Fitting a minibinder to a bacterial primase/polymerase

How can a small helical protein grip a surface that is part oily and part charged? On this target, a bifunctional DNA primase/polymerase from an unclassified Mesorhizobium, the site mixes leucine, valine, proline and phenylalanine with lysine, arginine, aspartate and loop backbone. A partner must cover nonpolar surface while compensating any polar groups it takes away from water.

The target sequence, which may be a single domain of the enzyme, is: MMNMLDGALLLATEHKFRVLPVKPPAWGGPSIGKVPLIKDWVRLATTNADQIEKWWSQWPDANIGIATGKESGIFVLDVDVATGGLESAQQLFRQSAWPKVPIVRTGSGGLHFYFGYDGSFPLRNSASELAPGLDVRCEGGYVVAPPSLHASGTRYEWTN

The starting binder, 63 residues long, is: MTKEEKPAYKIAQGIVQEKGFPLRERIKQAYDYLKDVGIEKEEIKEFLINEVKIKKKDIEFLK

Computed backbone of the complex, before any changes:
Amino acid sequence: MMNMLDGALLLATEHKFRVLPVKPPAWGGPSIGKVPLIKDWVRLATTNADQIEKWWSQWPDANIGIATGKESGIFVLDVDVATGGLESAQQLFRQSAWPKVPIVRTGSGGLHFYFGYDGSFPLRNSASELAPGLDVRCEGGYVVAPPSLHASGTRYEWTN
Amino acid sequence: MTKEEKPAYKIAQGIVQEKGFPLRERIKQAYDYLKDVGIEKEEIKEFLINEVKIKKKDIEFLK
């Protein structure tokens, strides 16, 4: 299994995603595994390998965030199963097949769909505005990425 | 353009712009998706050229 540093470096250097360190679940507290560890993370998320190595030297078990939006070149459709997101996604896509894009199965059993985004149209974060259980992560947002650990003990995993 | 069609266009653009697959496959998938939503073929082609900025030669294979 890839360690967190190797995972962050892969995302930043091969996929050109801006990454940030996120609080790991073992630290406890509110929002377990979903709180950025650095201030000003919207600006400071980076693809720079030297900075990434510094962060994961300091926090070897930190989860990996990807800052969504045009600088990472993606927006993410976040499908929450507990709130009806699978049915909503099926209605949105109108076919029986998921789009052929990168898909992550989240630690809670949901899905992240990674779509391309070049900033040519405005797209902000939203929660359930598209449909129940469908969140959009774009400018000003982030998603937790593989091989990060969810508070349930399950890892985020690429499905394709 | 209806409320449902606006999200469909963003999804379709996202499919084309996610560069994990060959361009032709991404264009075909986006085109088929918008047809399934009920958007007319010529309207889809205009969207791909004018909004997604795909070259006309790269959509000539679409039927």

Every structure and change in binding here comes from a computational model, and none is measured. Each step mutates the parent sequence, meaning the best design so far, and is compared with it.

1. Is the binder with Q29L predicted to be weaker or stronger? Much weaker. In the parent sequence, Gln29 of helix 2 rests against the target's Pro99 and Lys100 and hydrogen-bonds to the Lys100 backbone. With leucine, the model finds no reliable binding arrangement. A hydrocarbon side chain cannot supply that bond, which plausibly leaves a polar backbone group covered but unpartnered.

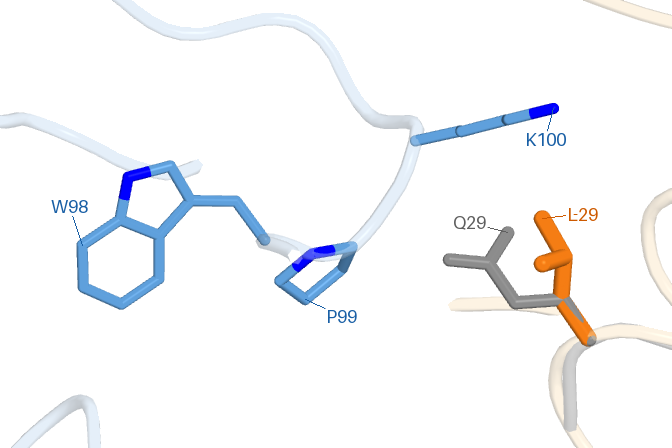
Q29L overlaid on the parent's pose near target Trp98, Pro99 and Lys100, with the old side chain gray, the new one orange and target residues blue. The close-ups each come from a single predicted structure, whose polar contacts are dashed; the discussion ignores those that don't recur across predictions.

2. Do G14D, Q17N, E18Y and D36E together give a predicted gain, loss or wash? A large loss. Originally, binder Gly14 forms a backbone-to-backbone hydrogen bond with target Gly116, Gln17 hydrogen-bonds to Asp118, Glu18 lies against Pro102 and Phe115, and Asp36 meets Arg94. The variant has no dependable pose. Crowding at position 14 or shorter reach at 17 could be responsible, but this step cannot separate the mutations.

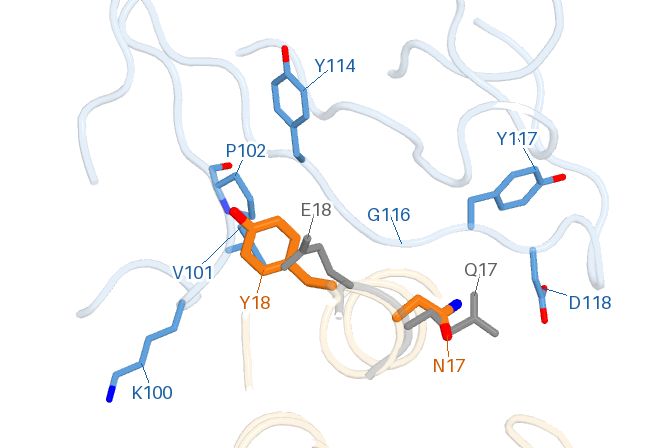
E18Y and Q17N superimposed on the parent's pose, with target Pro102, Tyr114, Gly116 and Asp118.

3. Which better describes the modelled E4Y variant, a stronger binder than the parent sequence or a weaker one? A far weaker one. Glu4, early in helix 1, only grazes the target's Arg94, and tyrosine makes no lasting contact. Elsewhere, binder Glu18 picks up target Val101. Losing a negative charge near arginine might matter, but these contacts do not explain so large a drop.

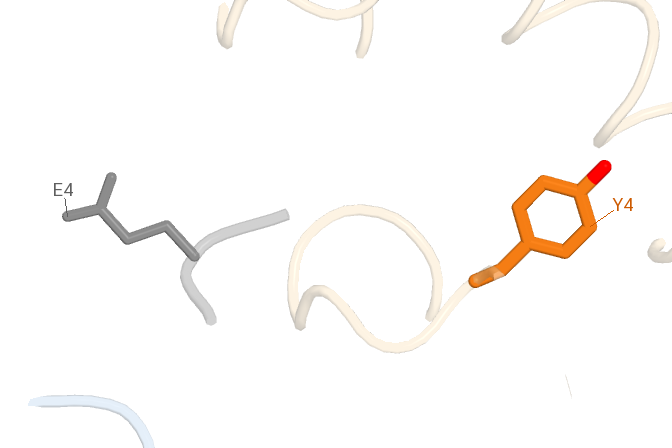
E4Y with the old binder overlaid on the new pose and no target residue near enough to draw.

4. What is the expected effect of Q29S? It is expected to enhance binding. Serine gives up glutamine's contact with target Pro99 but still touches Lys100 and hydrogen-bonds to its backbone. Binder Ile15 and Phe21 gain contact with Val101, and Glu18 with Gly116. Meanwhile, binder Pro7 leaves Leu130, Gln13 leaves Phe121, and Gln17 loses its bond to the Asp118 backbone. A shorter polar side chain may let the binder settle closer to the loop around Lys100. Q29S enters the parent sequence.

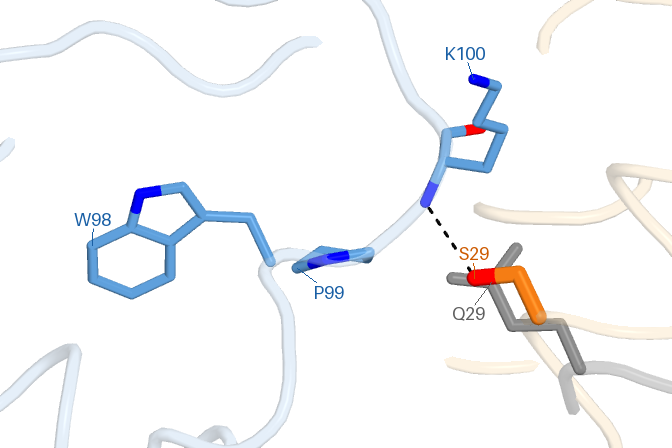
Q29S beside target Trp98, Pro99 and Lys100.

5. How does S29R change the binder's predicted engagement with the target? It weakens it severely. Serine's hydrogen bond to the target's Lys100 backbone gives way to a complex the model cannot place with confidence. Arginine can donate hydrogen bonds, but it is long and brings positive charge next to a lysine. Alongside the leucine result, this suggests that the position suits a compact, neutral, polar group.

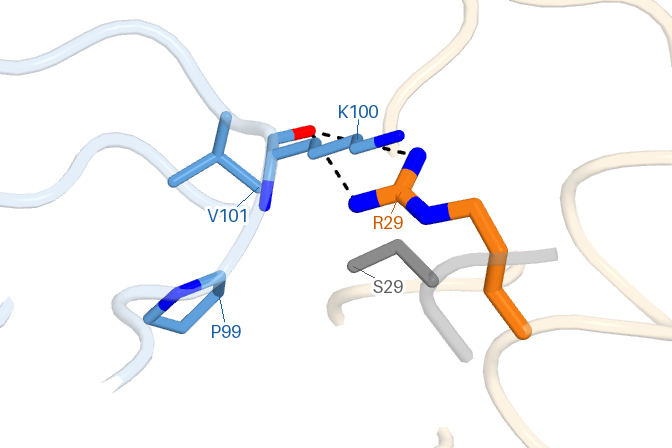
S29R with target Pro99, Lys100 and Val101.

6. Which direction does computed binding move with G14I? Sharply downward. The binder's Gly14, in helix 1, comes close enough to target Gly116 for their backbones to hydrogen-bond, and no convincing pose survives its replacement. Glycine has only a hydrogen where other residues carry a side chain, so branched isoleucine probably holds the two backbones apart.

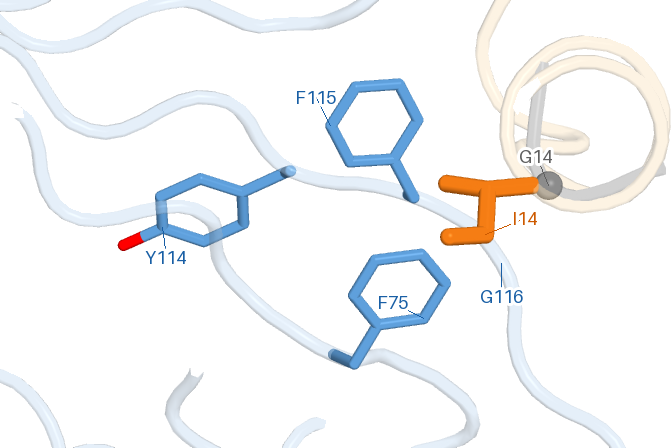
G14I laid over the parent's pose, facing target Phe75, Tyr114, Phe115 and Gly116.

7. Weaker or stronger in the model: the binder with F21Y? Far weaker. Phe21, in the loop after helix 1, lies against the target's Lys100, Val101, Pro102 and Asn160. Tyrosine keeps Lys100 and Val101 and hydrogen-bonds to Asn160, but loses Pro102, while binder Glu25 loses its packing and salt bridge with Lys100. The added hydroxyl may displace the ring, costing more than its new bond returns.

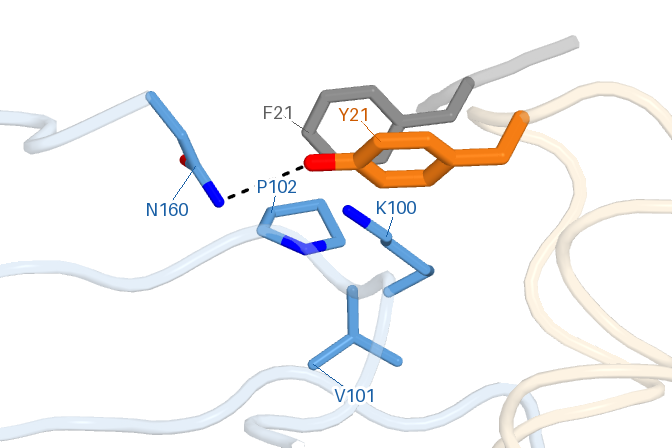
F21Y among target Lys100, Val101, Pro102 and Asn160.

8. Is E18Y by itself a predicted gain, loss or wash? A loss. Glu18, just past helix 1, touches target Pro102, Tyr114, Phe115 and Gly116. Tyrosine trades Tyr114 for Phe17 and Ile74, and binder Pro7 and Gln13 regain Leu130 and Phe121. An aromatic ring looks suited to these nonpolar neighbours, so the contacts offer no clear reason for the decline. Its bulk may be awkward here.

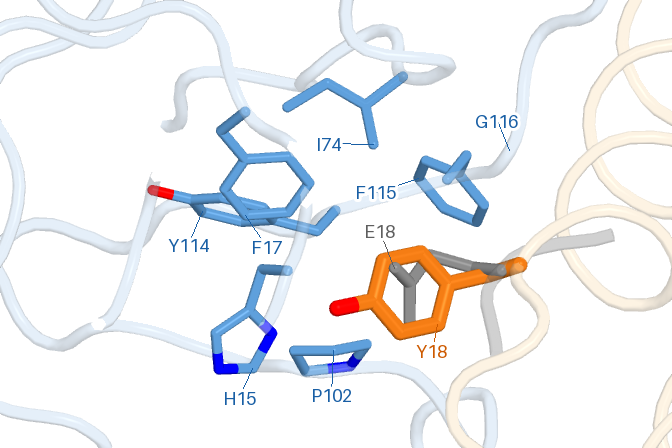
E18Y with target Phe17, Ile74, Pro102, Tyr114, Phe115 and Gly116.

9. Is the E18G variant predicted to be a stronger binder than the parent sequence, or a weaker one? A stronger binder. Glycine surrenders glutamate's packing and only brushes target Gly116. However, binder Lys19 now hydrogen-bonds to the backbone of target His15, and Gln17 rests against Asp118. Binder Phe21 loses Pro102, and Glu25 loses its packing and salt bridge with Lys100. Since glycine outperforms both glutamate and tyrosine, space or flexibility in this loop seems more valuable than side-chain contact. E18G is carried forward.

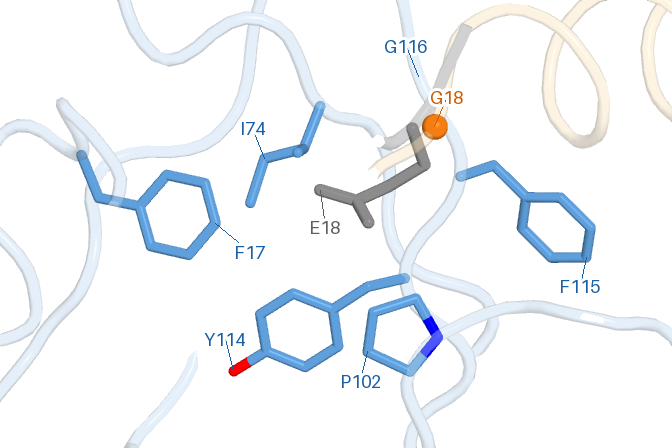
E18G near target Phe17, Pro102, Tyr114, Phe115 and Gly116.

10. What effect is expected from F21L? It is expected to diminish binding greatly. The binder's Phe21 covers target Lys100 and Val101, whereas leucine reaches only Lys100. Binder Ile15 also loses Val101, and Ser29 lets go of Lys100 entirely. Tyr33 gains a hydrogen bond to the target's Leu92 backbone and Val37 gains contact with Arg94, evidently without compensating. With tyrosine also faring poorly, the fit probably depends on the particular shape of a plain phenyl ring.

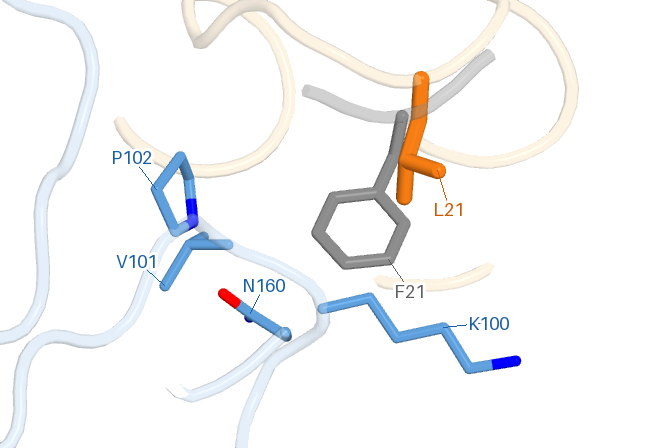
F21L beside target Lys100, Val101, Pro102 and Asn160.

11. How do G14F, F21Q, E25W and V37K alter modelled engagement? They weaken it drastically. In the parent sequence, Gly14 bonds to the target's Gly116 backbone, Phe21 covers Lys100 and Val101, and Glu25 and Val37 skim Lys100 and Arg94. No trustworthy pose remains. Bulk at 14 and loss of the ring at 21 echo earlier setbacks, and Lys37 could repel Arg94, but no single cause is isolated.

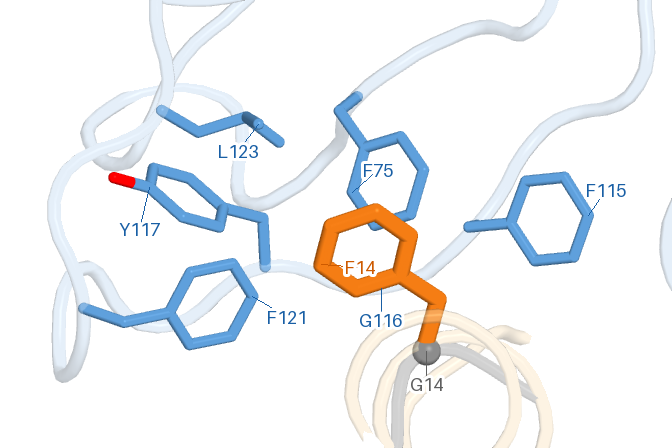
G14F placed on the parent's pose, with target Phe75, Phe115, Gly116 and Phe121.

12. Which way does predicted binding move with K10R, Q13R, K19E and F21N? Steeply downward. Binder Lys10 and Gln13 lie against target Phe121, Gln13 hydrogen-bonds to Ser120, Lys19 meets Phe17 and the His15 backbone, and Phe21 covers Lys100 and Val101. The model cannot settle on a pose for the variant. Replacing the ring with a small amide is a likely contributor, though the charge changes may also matter.

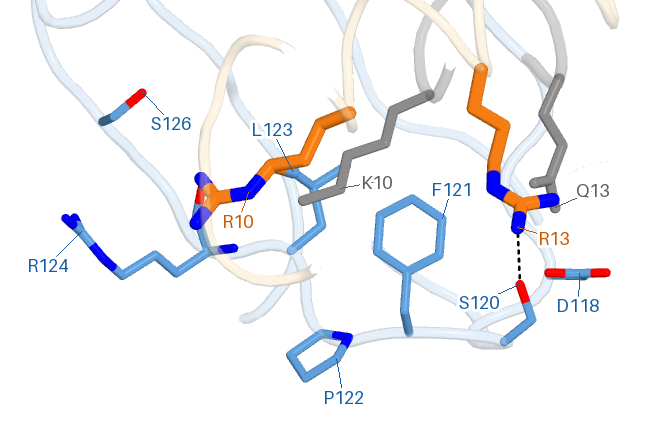
K10R and Q13R near target Asp118, Ser120, Phe121 and Arg124.

13. Is the binder with D58Y computed to be weaker or stronger? Neither; it comes out about the same. Position 58 lies in the binder's helix 4, where neither aspartate nor tyrosine makes sustained contact with the target. That probably explains why such a different side chain matters so little. The parent sequence keeps Asp58.

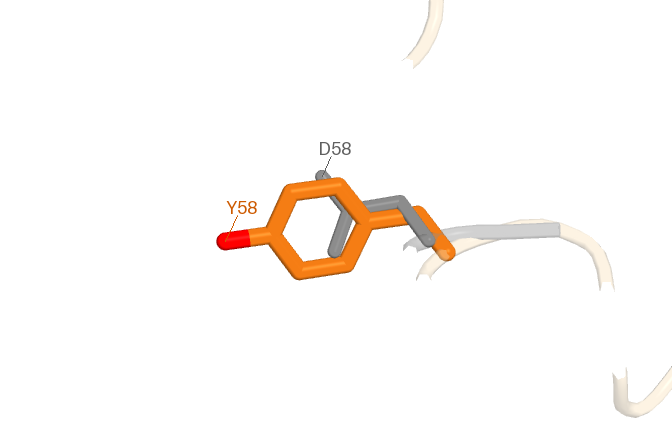
D58Y, with no target residue within drawing range.

14. Do Q13N, I15T, Y33N and D36S amount to a gain, loss or wash in the model? A loss. The shorter Asn13 no longer reaches target Ser120 or Phe121, and Thr15 keeps Val101 but loses Pro99 and Phe115. Asn33 exchanges contact with Phe93 for hydrogen bonds to Ser96 and the Ala97 backbone. Ser36 stays against Arg94 and bonds to the Phe93 backbone. Binder Gln17 loses its bond to Asp118, while Pro7 regains Leu130. Taken together, the new polar bonds seem a poor trade for the lost contacts.

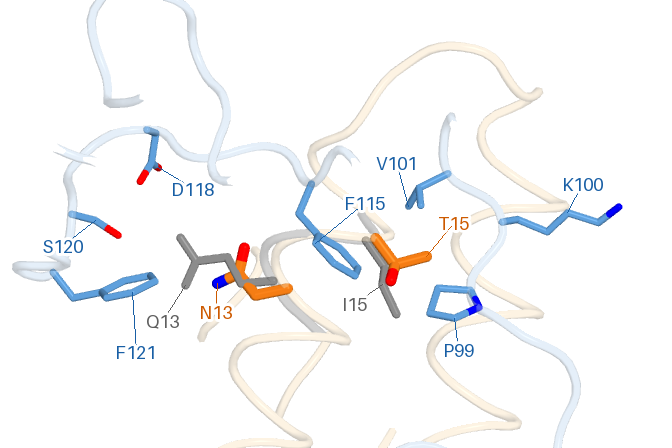
I15T and Q13N with target Pro99, Val101, Phe115, Ser120 and Phe121.

15. Do Q13I, I15N, F21Y and V37D make a stronger predicted binder than the parent sequence, or a weaker one? A weaker one. Ile13 still touches target Phe121 but cannot hydrogen-bond to Ser120. Asn15 keeps Phe115 and bonds to the Lys100 backbone, abandoning Pro99 and Val101. Tyr21 again bonds to Asn160, and Asp37 loses valine's faint contact with Arg94. Binder Lys19 releases the His15 backbone, and Pro7 meets Leu130. The drop is milder than with F21Y alone, but the parent has changed too, so individual effects remain unresolved.

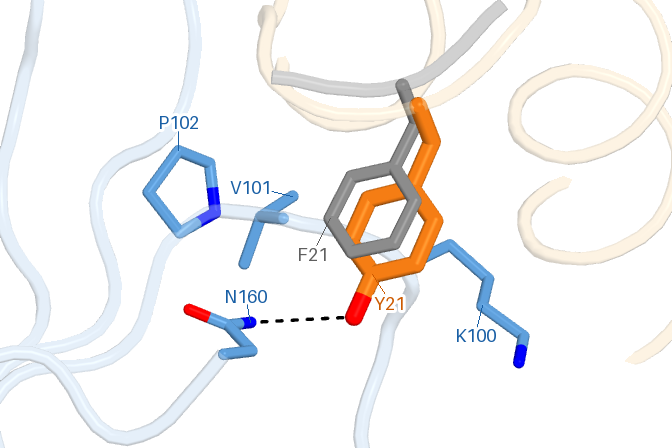
F21Y in the combined variant, with target Lys100, Val101, Pro102 and Asn160.

16. What is the expected effect of P7A, Y9K, I11L and E40S? They are expected to enhance binding. In helix 1, Leu11 retains isoleucine's contacts with target Leu92 and Phe115 and adds Phe75, which Ile11 touched in the starting design but does not in the parent sequence. Ala7 drops proline's marginal contact with Leu130, and positions 9 and 40 have no stable target contact before or after. Leucine may fit this nonpolar patch better, and both it and alanine generally favor helices, but the credit belongs to the set. All four mutations are kept.

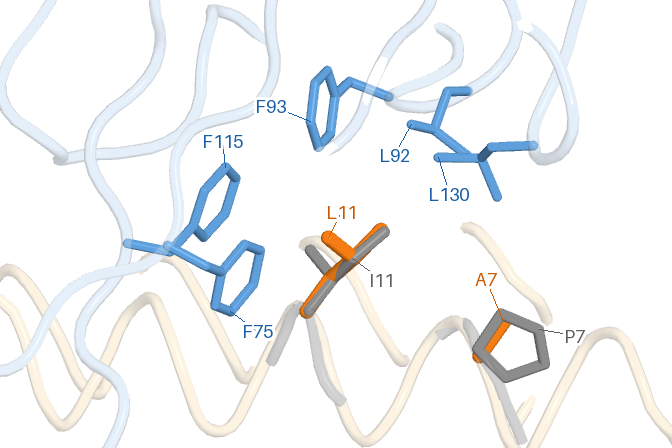
I11L and P7A with target Phe75, Leu92, Phe93, Phe115 and Leu130.

17. How does L11N change predicted engagement? It weakens it greatly. The binder's Leu11 nestles against target Phe75, Leu92 and Phe115, whereas asparagine hardly reaches even Phe115. The binder shifts, and its Asp36 loses Arg94. Asparagine is near leucine in size, so the likely problem is polarity: these hydrocarbon side chains offer an amide little to replace its bonds with water.

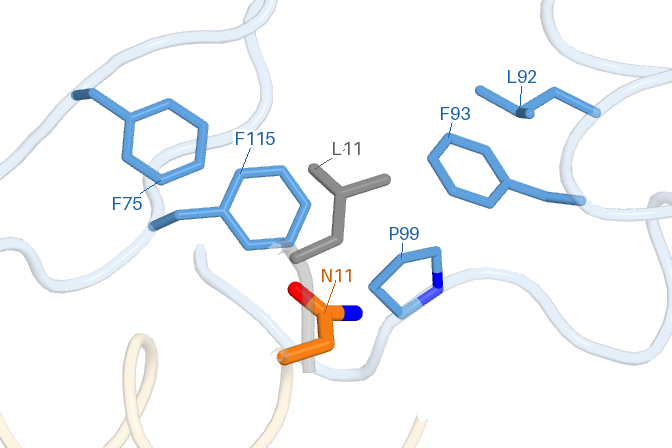
L11N facing target Phe75, Leu92, Phe93, Pro99 and Phe115.

The best design comes from step 16 and carries P7A, Y9K, I11L, E18G, Q29S and E40S. It is predicted to bind far better than the starting binder, with a confidently modelled interface. Its sequence is: MTKEEKAAKKLAQGIVQGKGFPLRERIKSAYDYLKDVGISKEEIKEFLINEVKIKKKDIEFLK

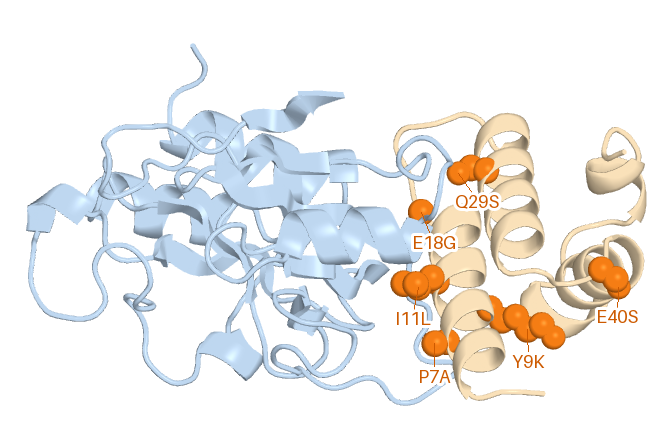
The whole final complex, with the target pale blue, the binder pale orange and side chains that differ from the start as orange spheres.

What, then, does this target want from a binder? The predictions favor aliphatic side chains on helix 1, with Leu11 against target Phe75, Leu92 and Phe115, and Ile15 against Pro99, Val101 and Phe115. They favor glycine at 14, where the binder's backbone meets target Gly116, and glycine at 18 in the following loop. Position 21 does best as phenylalanine, covering Lys100, Val101 and Asn160, and position 29 as a small polar serine that bonds to the Lys100 backbone.

Around this core, binder Lys10 lies against target Phe121, Gln13 bonds to Ser120, Gln17 to Asp118 and Lys19 to the His15 backbone, while Tyr33 meets Phe93 and Asp36 meets Arg94. These residues, like Ile15, are changed only in groups, so their individual roles are less certain. The predictions argue against asparagine at 11, bulk at 14 or 18, tyrosine or leucine at 21, leucine or arginine at 29, and tyrosine at 4. Above all, they favor preserving close backbone approach and well-fitted nonpolar packing over adding contacts for their own sake.